The starting design is a nanobody (VHH) modelled against an RES family NAD+ phosphorylase from Betaproteobacteria. All structures and binding effects described here are computed, not measured.

Target sequence: MTAGKAPGITVWRIAKHTPEFSADDLSGGGAKKTGGRWNSKGRSVLYASASIALATLETLAHLGDSIAVRNAFLVRIDIALAVWERRSRLTPADLDPAWLAEPAGSATIAQGDRWLDSAVAAVLEVPSAIVPEESDLLINPAHADVRLIRASVARRFIYDPRP

Starting nanobody: QVQLVESGGGLVQPGGSLRLSCAASGFTFSDYAMNWYRQVPGQGLEWVTSIPSDGTTYYADSVKGRFTVSRDNPKSTVSLQMNSLKPEDTGVYYCMALHQKRIGNDHWGQGTQVTVSS

Structure prediction before any mutation:
Amino acid sequence: MTAGKAPGITVWRIAKHTPEFSADDLSGGGAKKTGGRWNSKGRSVLYASASIALATLETLAHLGDSIAVRNAFLVRIDIALAVWERRSRLTPADLDPAWLAEPAGSATIAQGDRWLDSAVAAVLEVPSAIVPEESDLLINPAHADVRLIRASVARRFIYDPRP
Amino acid sequence: QVQLVESGGGLVQPGGSLRLSCAASGFTFSDYAMNWYRQVPGQGLEWVTSIPSDGTTYYADSVKGRFTVSRDNPKSTVSLQMNSLKPEDTGVYYCMALHQKRIGNDHWGQGTQVTVSS
């Protein structure tokens, strides 16, 4: 059976249920609490990846302990086509050469914060710090178009680190 | 050359009003979200308000209900009406343009001083 739906783009996230936030939460409260490469603490944003494989790599890169990946879920995020077409983009050519720094440098944080403040779009496509030829996505929960974005738990995330 | 030139700042008493204007040139104005930021003495740069090209308005909680942003795309201007001004609104107000599709370069004005003092 093929499920029919409106035209759109699917992006992916791996997340846990926590006491504060469900795995499919769209509020961006987790990133608000911790900050990230593209946002300072205190600004709500949701991070996602263009593919399941990239979401997996992003998760493993932030968690050195494979046990920490247990009890995580693959989250499907469906973005209406019109919202996707209005997205903002950054490419590596648009970035400060030091944008890959660890911990994240002030330039990417400032760019993300201004994008969030400006509310130009619900979605920002950025290069992945891990695979710069591929994209991560930022979702601005304060943007009106977020009502056309849906998140759902697709399945438990299963990763076996034993080759 | 891209230019953003703010005007309309000045000295005003608490409870007063000012209207700031930002004239833009050197880029396609309708492709940009327009923003106001302020540098408050003793504090960092603070976001005040935004108006994307579709005209939707967004405000910081500290100014909501007192400030009104508007834009005139044919004239390439953005305006900020500031009412019920308080001493804590004192600062340098900057206009900033952010491209809606390709956000690699922000354009900033040089700022206009607003002083709210009795």
């Amino acid at each position: 059976m093929t499920a029919g739906k409106a035209p759109g783009i699917t992006v992916w996230r791996i997340a846990k249920h926590t006491p504060e936030f469900s795995a499919d939460d769209l509020s961006g409260g987790g990133a608000k609490k911790t900050g990230g490469r593209w946002n300072s603490k205190g600004r709500s944003v949701l991070y996602a990846s263009a593919s399941i494989a990239l979401a997996t790599l992003e998760t493993l890169a932030h968690l050195g302990d494979s046990i920490a990946v247990r009890n995580a879920f693959l989250v499907r995020i469906d973005i209406a086509l019109a919202v996707w077409e209005r997205r903002s983009r950054l490419t590596p050519a648009d970035l400060d050469p030091a944008w890959l720094a660890e911990p994240a440098g002030s330039a990417t944080i400032a760019q993300g914060d201004r994008w969030l403040d400006s509310a130009v779009a619900a979605v920002l496509e950025v290069p992945s710090a891990i695979v710069p030829e591929e994209s991560d996505l930022l979702i601005n929960p304060a943007h009106a178009d977020v009502r056309l974005i849906r998140a759902s738990v697709a399945r438990r995330f299963i990763y076996d680190p034993r080759p | 050359q891209v230019q953003l030139v703010e005007s309309g700042g000045g000295l005003v008493q608490p409870g007063g009003s000012l209207r700031l204007s930002c004239a833009a040139s050197g880029f396609t104005f309708s492709d940009y979200a327009m923003n106001w930021y302020r540098q408050v003495p003793g504090q960092g740069l603070e976001w005040v308000t935004s108006i994307p090209s579709d005209g939707t308005t967004y405000y910081a909680d500290s100014v909501k209900g007192r400030f009104t942003v508007s834009r005139d795309n044919p004239k390439s201007t953005v305006s900020l009406q500031m009412n019920s001004l308080k001493p804590e609104d004192t600062g340098v107000y900057y206009c900033m343009a952010l491209h809606q599709k390709r956000i690699g370069n922000d354009h900033w004005g040089q700022g206009t001083q607003v002083t709210v003092s009795s």

Residues are numbered sequentially along each chain, not by an antibody scheme. The nanobody's CDR3 runs along the target's Glu85 to Leu90 and reaches its Arg114, Trp115 and Leu124. CDR1, CDR2 and nearby framework residues meet the target's Asp117 to Val120. Each step alters the template, meaning the best design so far, and is compared with it. Substitutions are always in the binder.

## Step 1: Position 100

What does Gln100→Pro do in CDR3?

Prediction: Binding is about the same, so the template stays. Like glutamine, proline touches the target's Val120 and hydrogen-bonds through its backbone to Ser88, suggesting that the side-chain amide is dispensable. Binder residues 101 and 103 lose their backbone bonds to the target's Arg89, without an evident net cost.

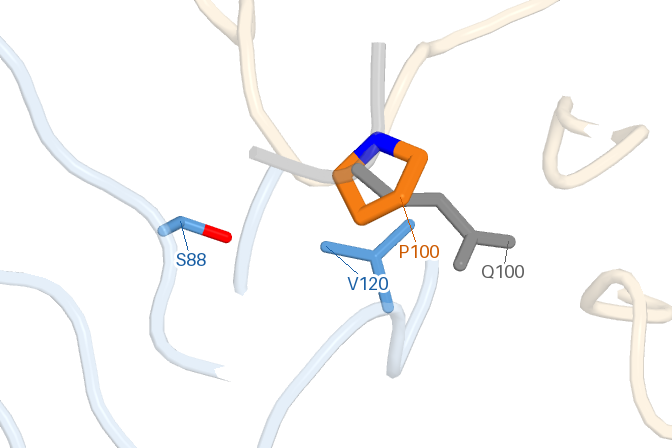
Gln100→Pro beside the target's Ser88 and Val120, with old side chains gray, new ones orange and target residues blue. In every panel, a dashed line is a polar contact in that particular model; a bond that most other predictions lack is treated as absent in the text.

## Step 2: Positions 33, 58 and 96

How do Ala33→Ser, Tyr58→Trp and Met96→Glu fare together, one in each CDR?

Prediction: The variant binds worse and is dropped. Ser33 adds a hydrogen bond to the target's Ser118 backbone, Trp58 reaches beyond Ala119 to Ala142 and His143, and Glu96 forms a salt bridge with Arg114. Meanwhile the binder's Asn35 loses its bond to Ser118, and its Lys101 leaves Arg86. The new polar contacts may not repay the cost of shedding water, but no single substitution can be blamed.

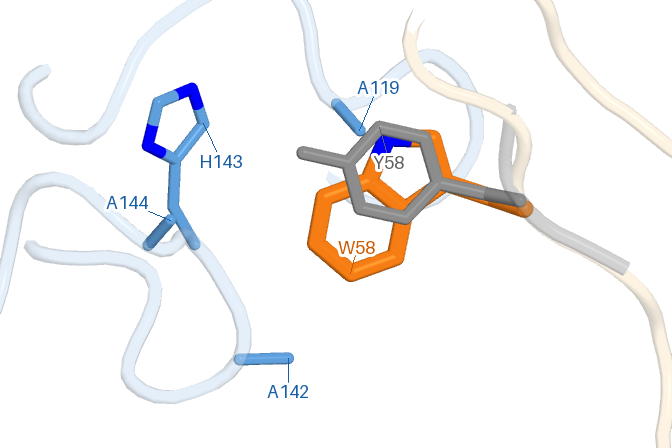
Tyr58→Trp with the target's Ala119, Ala142, His143 and Ala144.

## Step 3: Position 98

CDR3's Leu98 only grazes the target's Arg114, Trp115, Ser118 and Val120. What follows from Leu98→Pro?

Prediction: It binds far worse, and leucine stays. Proline rests against Val120, and the binder's Trp47 and Ser50 gain hydrogen bonds to the target backbone, but its Asn35 and Tyr37 lose theirs to Ser118 and Asp117. Proline's restricted backbone may distort the base of the loop.

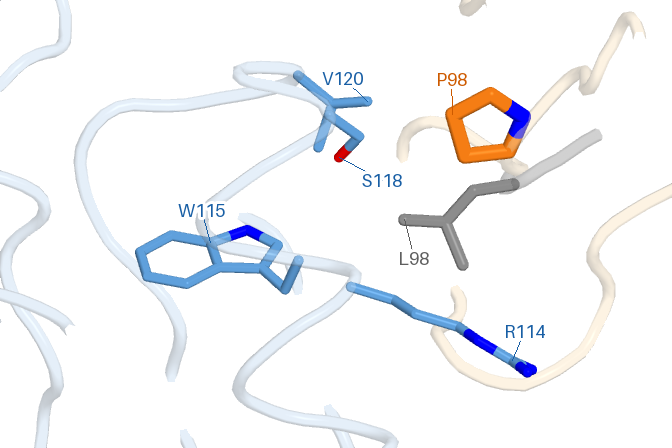
Leu98→Pro with the target's Arg114, Trp115, Ser118 and Val120.

## Step 4: Positions 58, 101 and 104

What happens with Tyr58→Arg in CDR2, plus Lys101→Tyr and Gly104→Ala in CDR3?

Prediction: This design binds better and becomes the template. Tyr58 simply lay against the target's Ala119. Arginine keeps that contact and hydrogen-bonds to the backbone of Leu116 and Asp117, at a helix end where exposed carbonyls generally welcome a positive group. Tyr101 gives up lysine's bond to the target's Glu85 but stays against Arg86, and Ala104 meets Asp94, which glycine hardly reached. The binder's Asn35 and Ile103 lose their bonds to Ser118 and Arg89, respectively. The gain belongs to the combination.

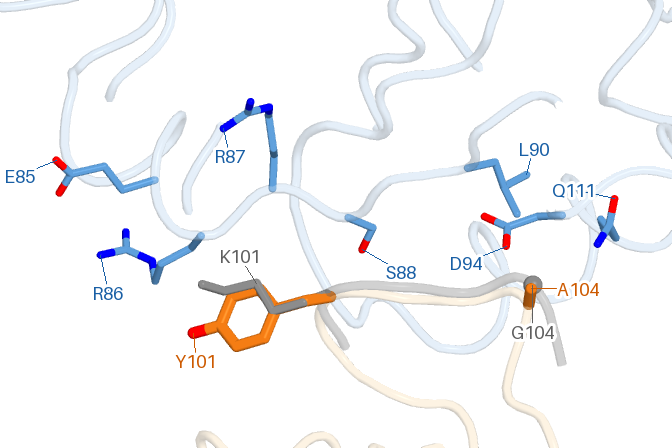
Lys101→Tyr and Gly104→Ala near the target's Glu85, Arg86, Leu90 and Asp94.

## Step 5: Position 101

Does Tyr101→Arg alter the picture?

Prediction: Binding hardly changes, and tyrosine is kept. Arginine preserves the contact with the target's Arg86 and the backbone bond to Arg89, and adds a bond to the Glu85 backbone. That extra bond seems to be worth little.

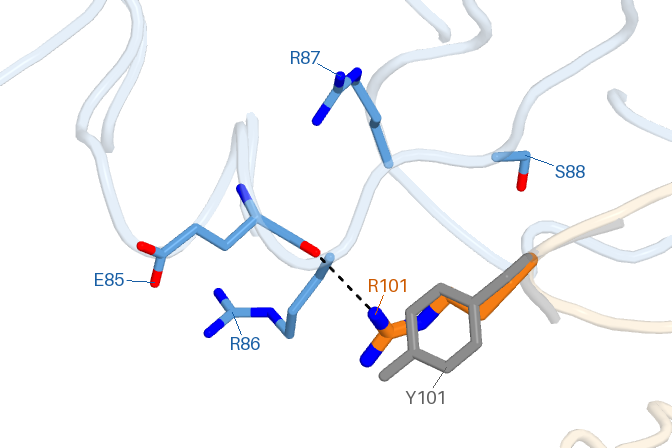
Tyr101→Arg beside the target's Glu85 to Ser88.

## Step 6: Positions 35, 50 and 106

What comes of Asn35→Asp in CDR1, Ser50→Leu in CDR2 and Asp106→Ala in CDR3?

Prediction: The nanobody binds far worse, so the template stands. It adopts a different pose, with Asp35 bonding to the target's Ser106. Leu50 cannot reproduce serine's hydrogen bond to the target's Asp117 backbone, and Ala106 cannot keep the salt bridge to Arg114. Those losses, or the new negative charge near Asp117, could undermine the original pose.

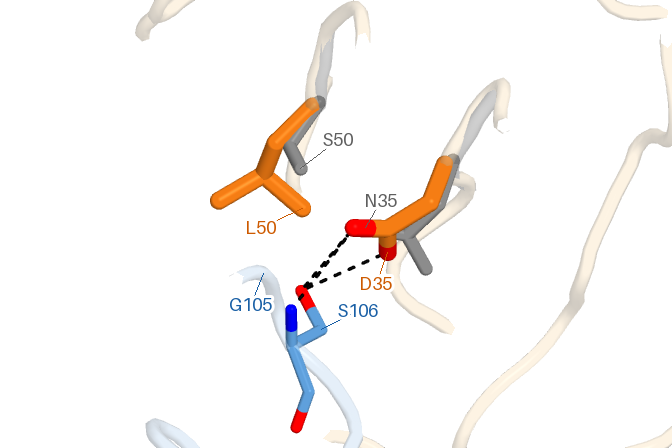
Asn35→Asp and Ser50→Leu near the target's Gly105 and Ser106, with the old binder laid onto the new pose.

## Step 7: Positions 35, 50 and 58

And if Ser50→Leu comes with Asn35→Phe and Arg58→Ser?

Prediction: This set binds far worse and is discarded. No reliable placement emerges, so new contacts cannot be read. In the template, Ser50 and Arg58 bond to the target backbone around Asp117, and Asn35 lies near Ser118. Greasy bulk at 35 and 50, with a short side chain at 58, plausibly fits this polar patch poorly.

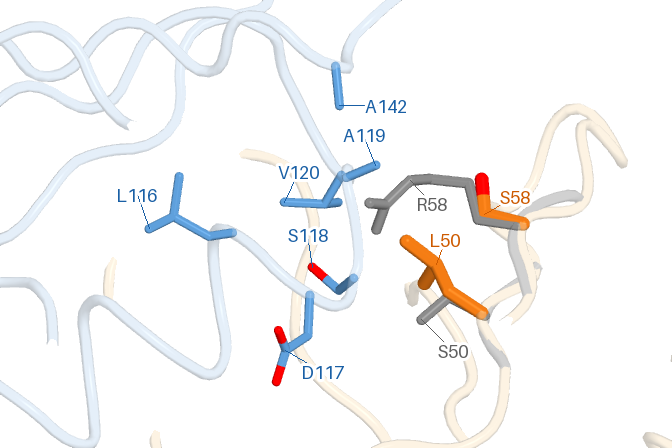
Arg58→Ser and Ser50→Leu near the target's Leu116 to Val120, with the variant laid onto the earlier pose.

## Step 8: Positions 101, 104 and 106

How does CDR3 respond to Tyr101→Ser, Ala104→Gly and Asp106→Glu?

Prediction: Binding stays level, and the template is unchanged. Ser101 keeps the backbone bond to the target's Arg89 but loses Arg86, and Gly104 gives up close contact with Asp94. Glu106 retains the salt bridge and also lies against Arg114, while the binder's Ile103 regains its bond to Arg89. Gains and losses may cancel.

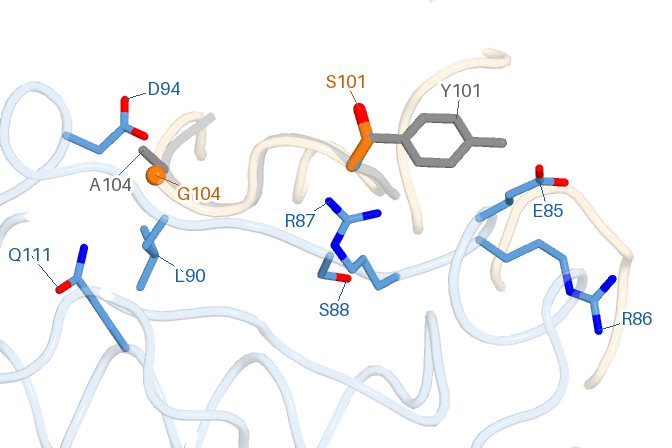
Tyr101→Ser and Ala104→Gly near the target's Arg86, Leu90 and Asp94.

## Step 9: Position 106

What does Asp106→Glu do alone?

Prediction: It binds better, giving a new template. Glutamate's extra methylene probably lets it lie along the target's Arg114 while holding the salt bridge that aspartate made. The binder's Ile103 again recovers its backbone bond to Arg89. By comparison, shrinking residues 101 and 104 together appears to have offset this benefit in step 8.

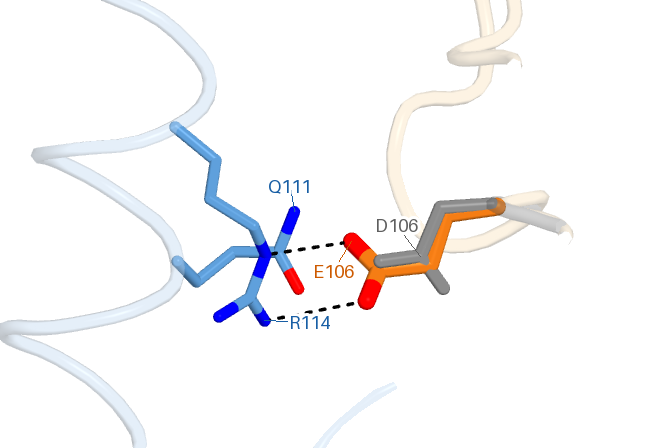
Asp106→Glu with the target's Gln111 and Arg114.

## Step 10: Position 33

What is the effect of Ala33→Pro in CDR1?

Prediction: The design binds worse, so alanine remains. Both residues touch the target's Val120. The binder's Asn35, Tyr37 and Leu98 gain contacts, but Ser50 slips from the target's Ser118, Arg58 from Ala119, and Ile103 loses its bond to Arg89. The rigid ring may shift how the loops sit.

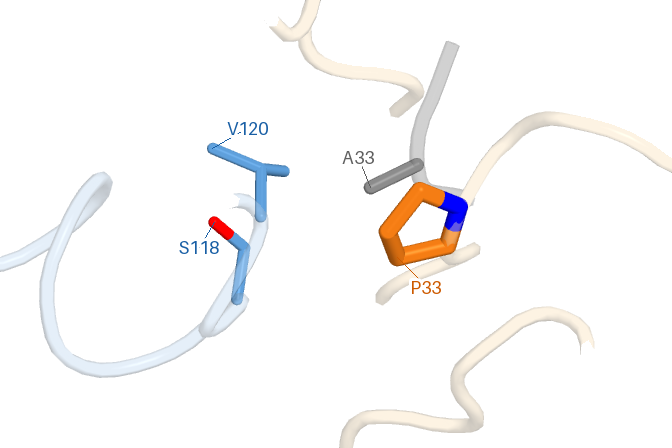
Ala33→Pro with the target's Ser118 and Val120.

## Step 11: Positions 58, 101 and 104

Where does Arg58→Phe lead when joined by Tyr101→Ser and Ala104→Gly?

Prediction: The variant binds far worse and is set aside. Phe58 touches the target's Ala119 but cannot hydrogen-bond to the Leu116 and Asp117 backbone. Ser101 and Gly104 again lose their hold on Arg86 and Asp94. This design differs from that of step 8 only at position 58 and fares worse, which points to arginine's bonds as valuable.

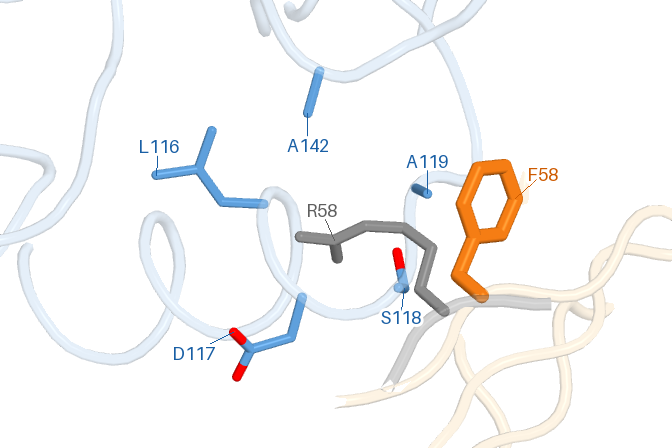
Arg58→Phe with the target's Leu116 to Ala119 and Ala142.

## Step 12: Positions 98, 103 and 104

What about Leu98→Arg, Ile103→Val and Ala104→Gly, all in CDR3?

Prediction: Together they bind far worse, and none is kept. The model cannot place this nanobody with confidence. Arg98 would bring positive charge near the target's Arg114, valine would offer less surface than isoleucine to Leu90, Trp115 and Leu124, and glycine would retreat from Asp94. Their separate shares are unknown.

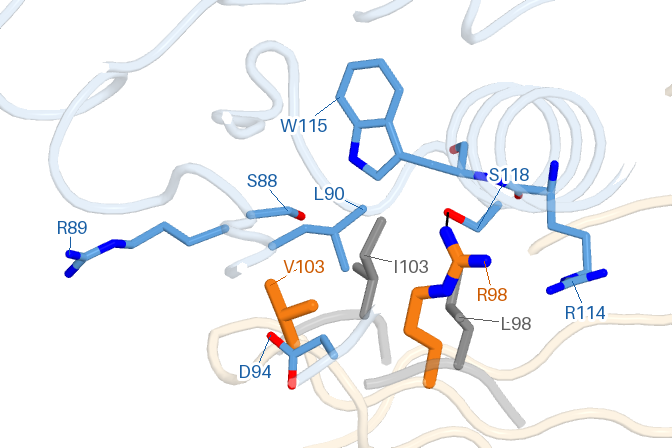
Ile103→Val and Leu98→Arg near the target's Leu90, Arg114, Trp115 and Ser118.

## Step 13: Position 103

How does the target receive Ile103→His?

Prediction: Histidine binds far worse, and isoleucine stays. It keeps the contacts with the target's Leu90, Trp115 and Leu124 and the backbone bond to Arg89, and even adds a bond to the Gln111 backbone. The contacts alone do not explain the drop. A flat, polar ring probably suits this hydrophobic pocket less well than a branched hydrocarbon.

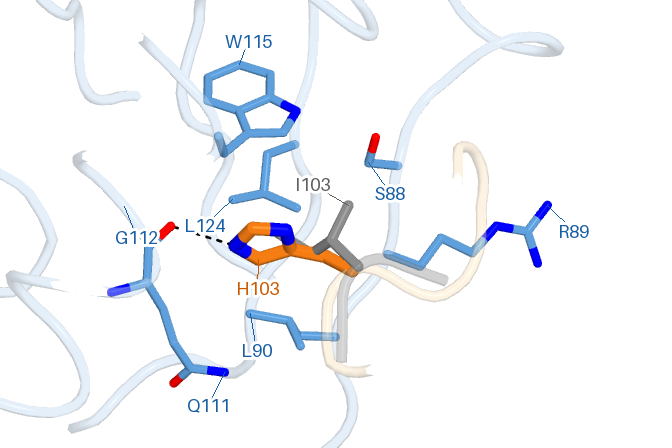
Ile103→His among the target's Leu90, Gln111, Trp115 and Leu124.

## Step 14: Positions 50, 58 and 103

What results from Ser50→His, Arg58→Trp and Ile103→Leu?

Prediction: The trio binds far worse, leaving the template in place. No trustworthy pose is found. Large rings replace the side chains that bonded to the target's Leu116 and Asp117 backbone, while leucine changes the shape offered to the Trp115 pocket. Either site could be responsible, so leucine itself cannot be judged.

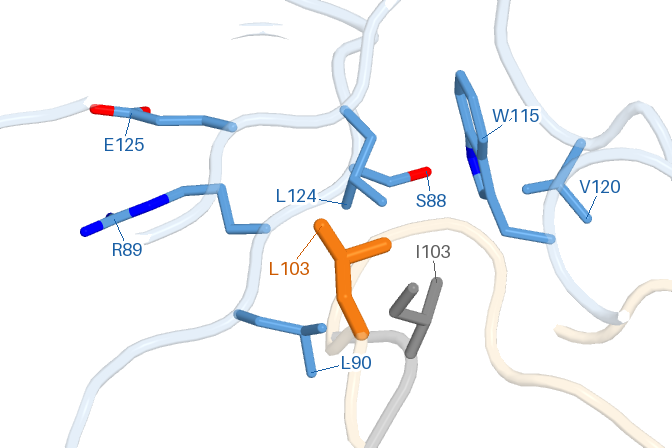
Ile103→Leu near the target's Leu90, Trp115 and Leu124, with the variant laid onto the earlier pose.

## Step 15: Position 101

Does Tyr101→Lys, restoring the starting residue, matter?

Prediction: Binding is essentially unchanged, and tyrosine remains. Lysine trades contact with the target's Arg86 for a bond to the Glu85 backbone, keeping the backbone bond to Arg89. This suggests that step 4 owed more to positions 58 and 104 than to 101.

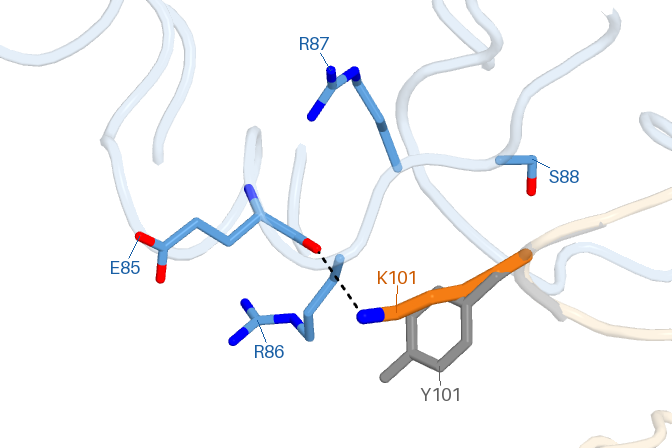
Tyr101→Lys beside the target's Glu85 to Ser88.

## Step 16: Positions 96, 101 and 104

How do Met96→Gln, Tyr101→Pro and Ala104→Val fare in CDR3?

Prediction: They bind far worse and are not adopted. Gln96 largely loses methionine's contact with the target's Arg114. Pro101 keeps the backbone bond to Arg89 but leaves Arg86, and Val104 still meets Asp94. The binder's Ile103 also loses its bond to Arg89. Thinner packing or a strained loop could each contribute.

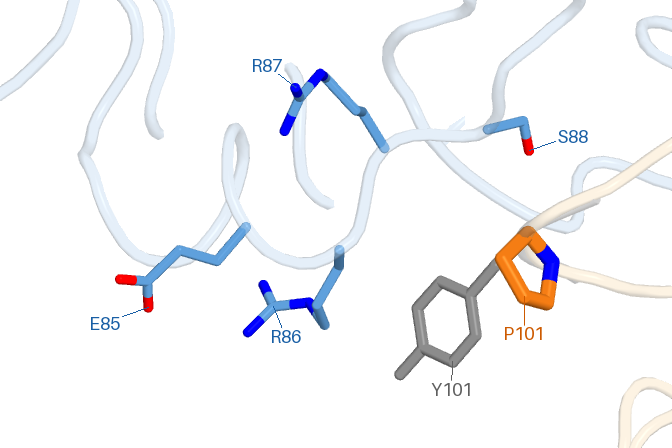
Tyr101→Pro beside the target's Glu85 to Ser88.

## What this target favors

The best design is the template from step 9. It carries Tyr58→Arg, Lys101→Tyr, Gly104→Ala and Asp106→Glu, and is predicted to bind far better than the start, with a confidently modelled interface.

Final nanobody: QVQLVESGGGLVQPGGSLRLSCAASGFTFSDYAMNWYRQVPGQGLEWVTSIPSDGTTRYADSVKGRFTVSRDNPKSTVSLQMNSLKPEDTGVYYCMALHQYRIANEHWGQGTQVTVSS

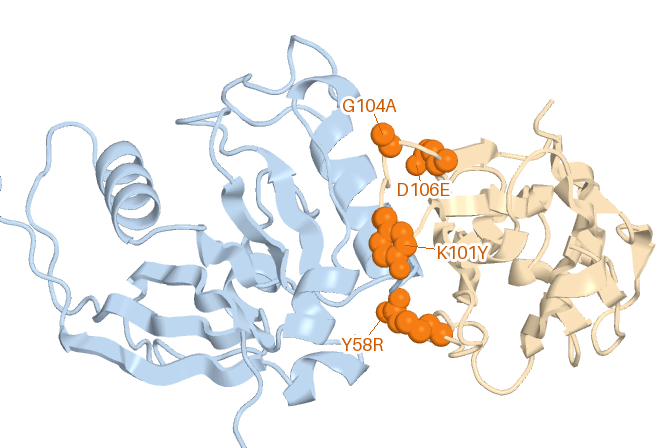
The final complex, with the target pale blue, the binder pale orange and side chains that differ from the start as orange spheres.

The predictions favor a hydrophobic isoleucine at binder position 103, seated among the target's Leu90, Trp115 and Leu124. Beside the target's Arg114, they favor glutamate over aspartate at 106, with Met96 alongside. The target's Leu116 and Asp117 backbone appears to want hydrogen-bond donors, supplied by a long Arg58 and a small Ser50. Small alanines at 33 and 104 sit against the target's Val120 and Asp94.

Binder positions 100 and 101 bond through their backbones and seem more tolerant, with tyrosine, arginine and lysine performing alike at 101. The predictions disfavor proline at 33 or 98 and histidine at 103, as well as combinations that enlarge Ser50 or replace Arg58. Extra contacts alone are a poor guide, since several variants gain hydrogen bonds yet are predicted to bind worse.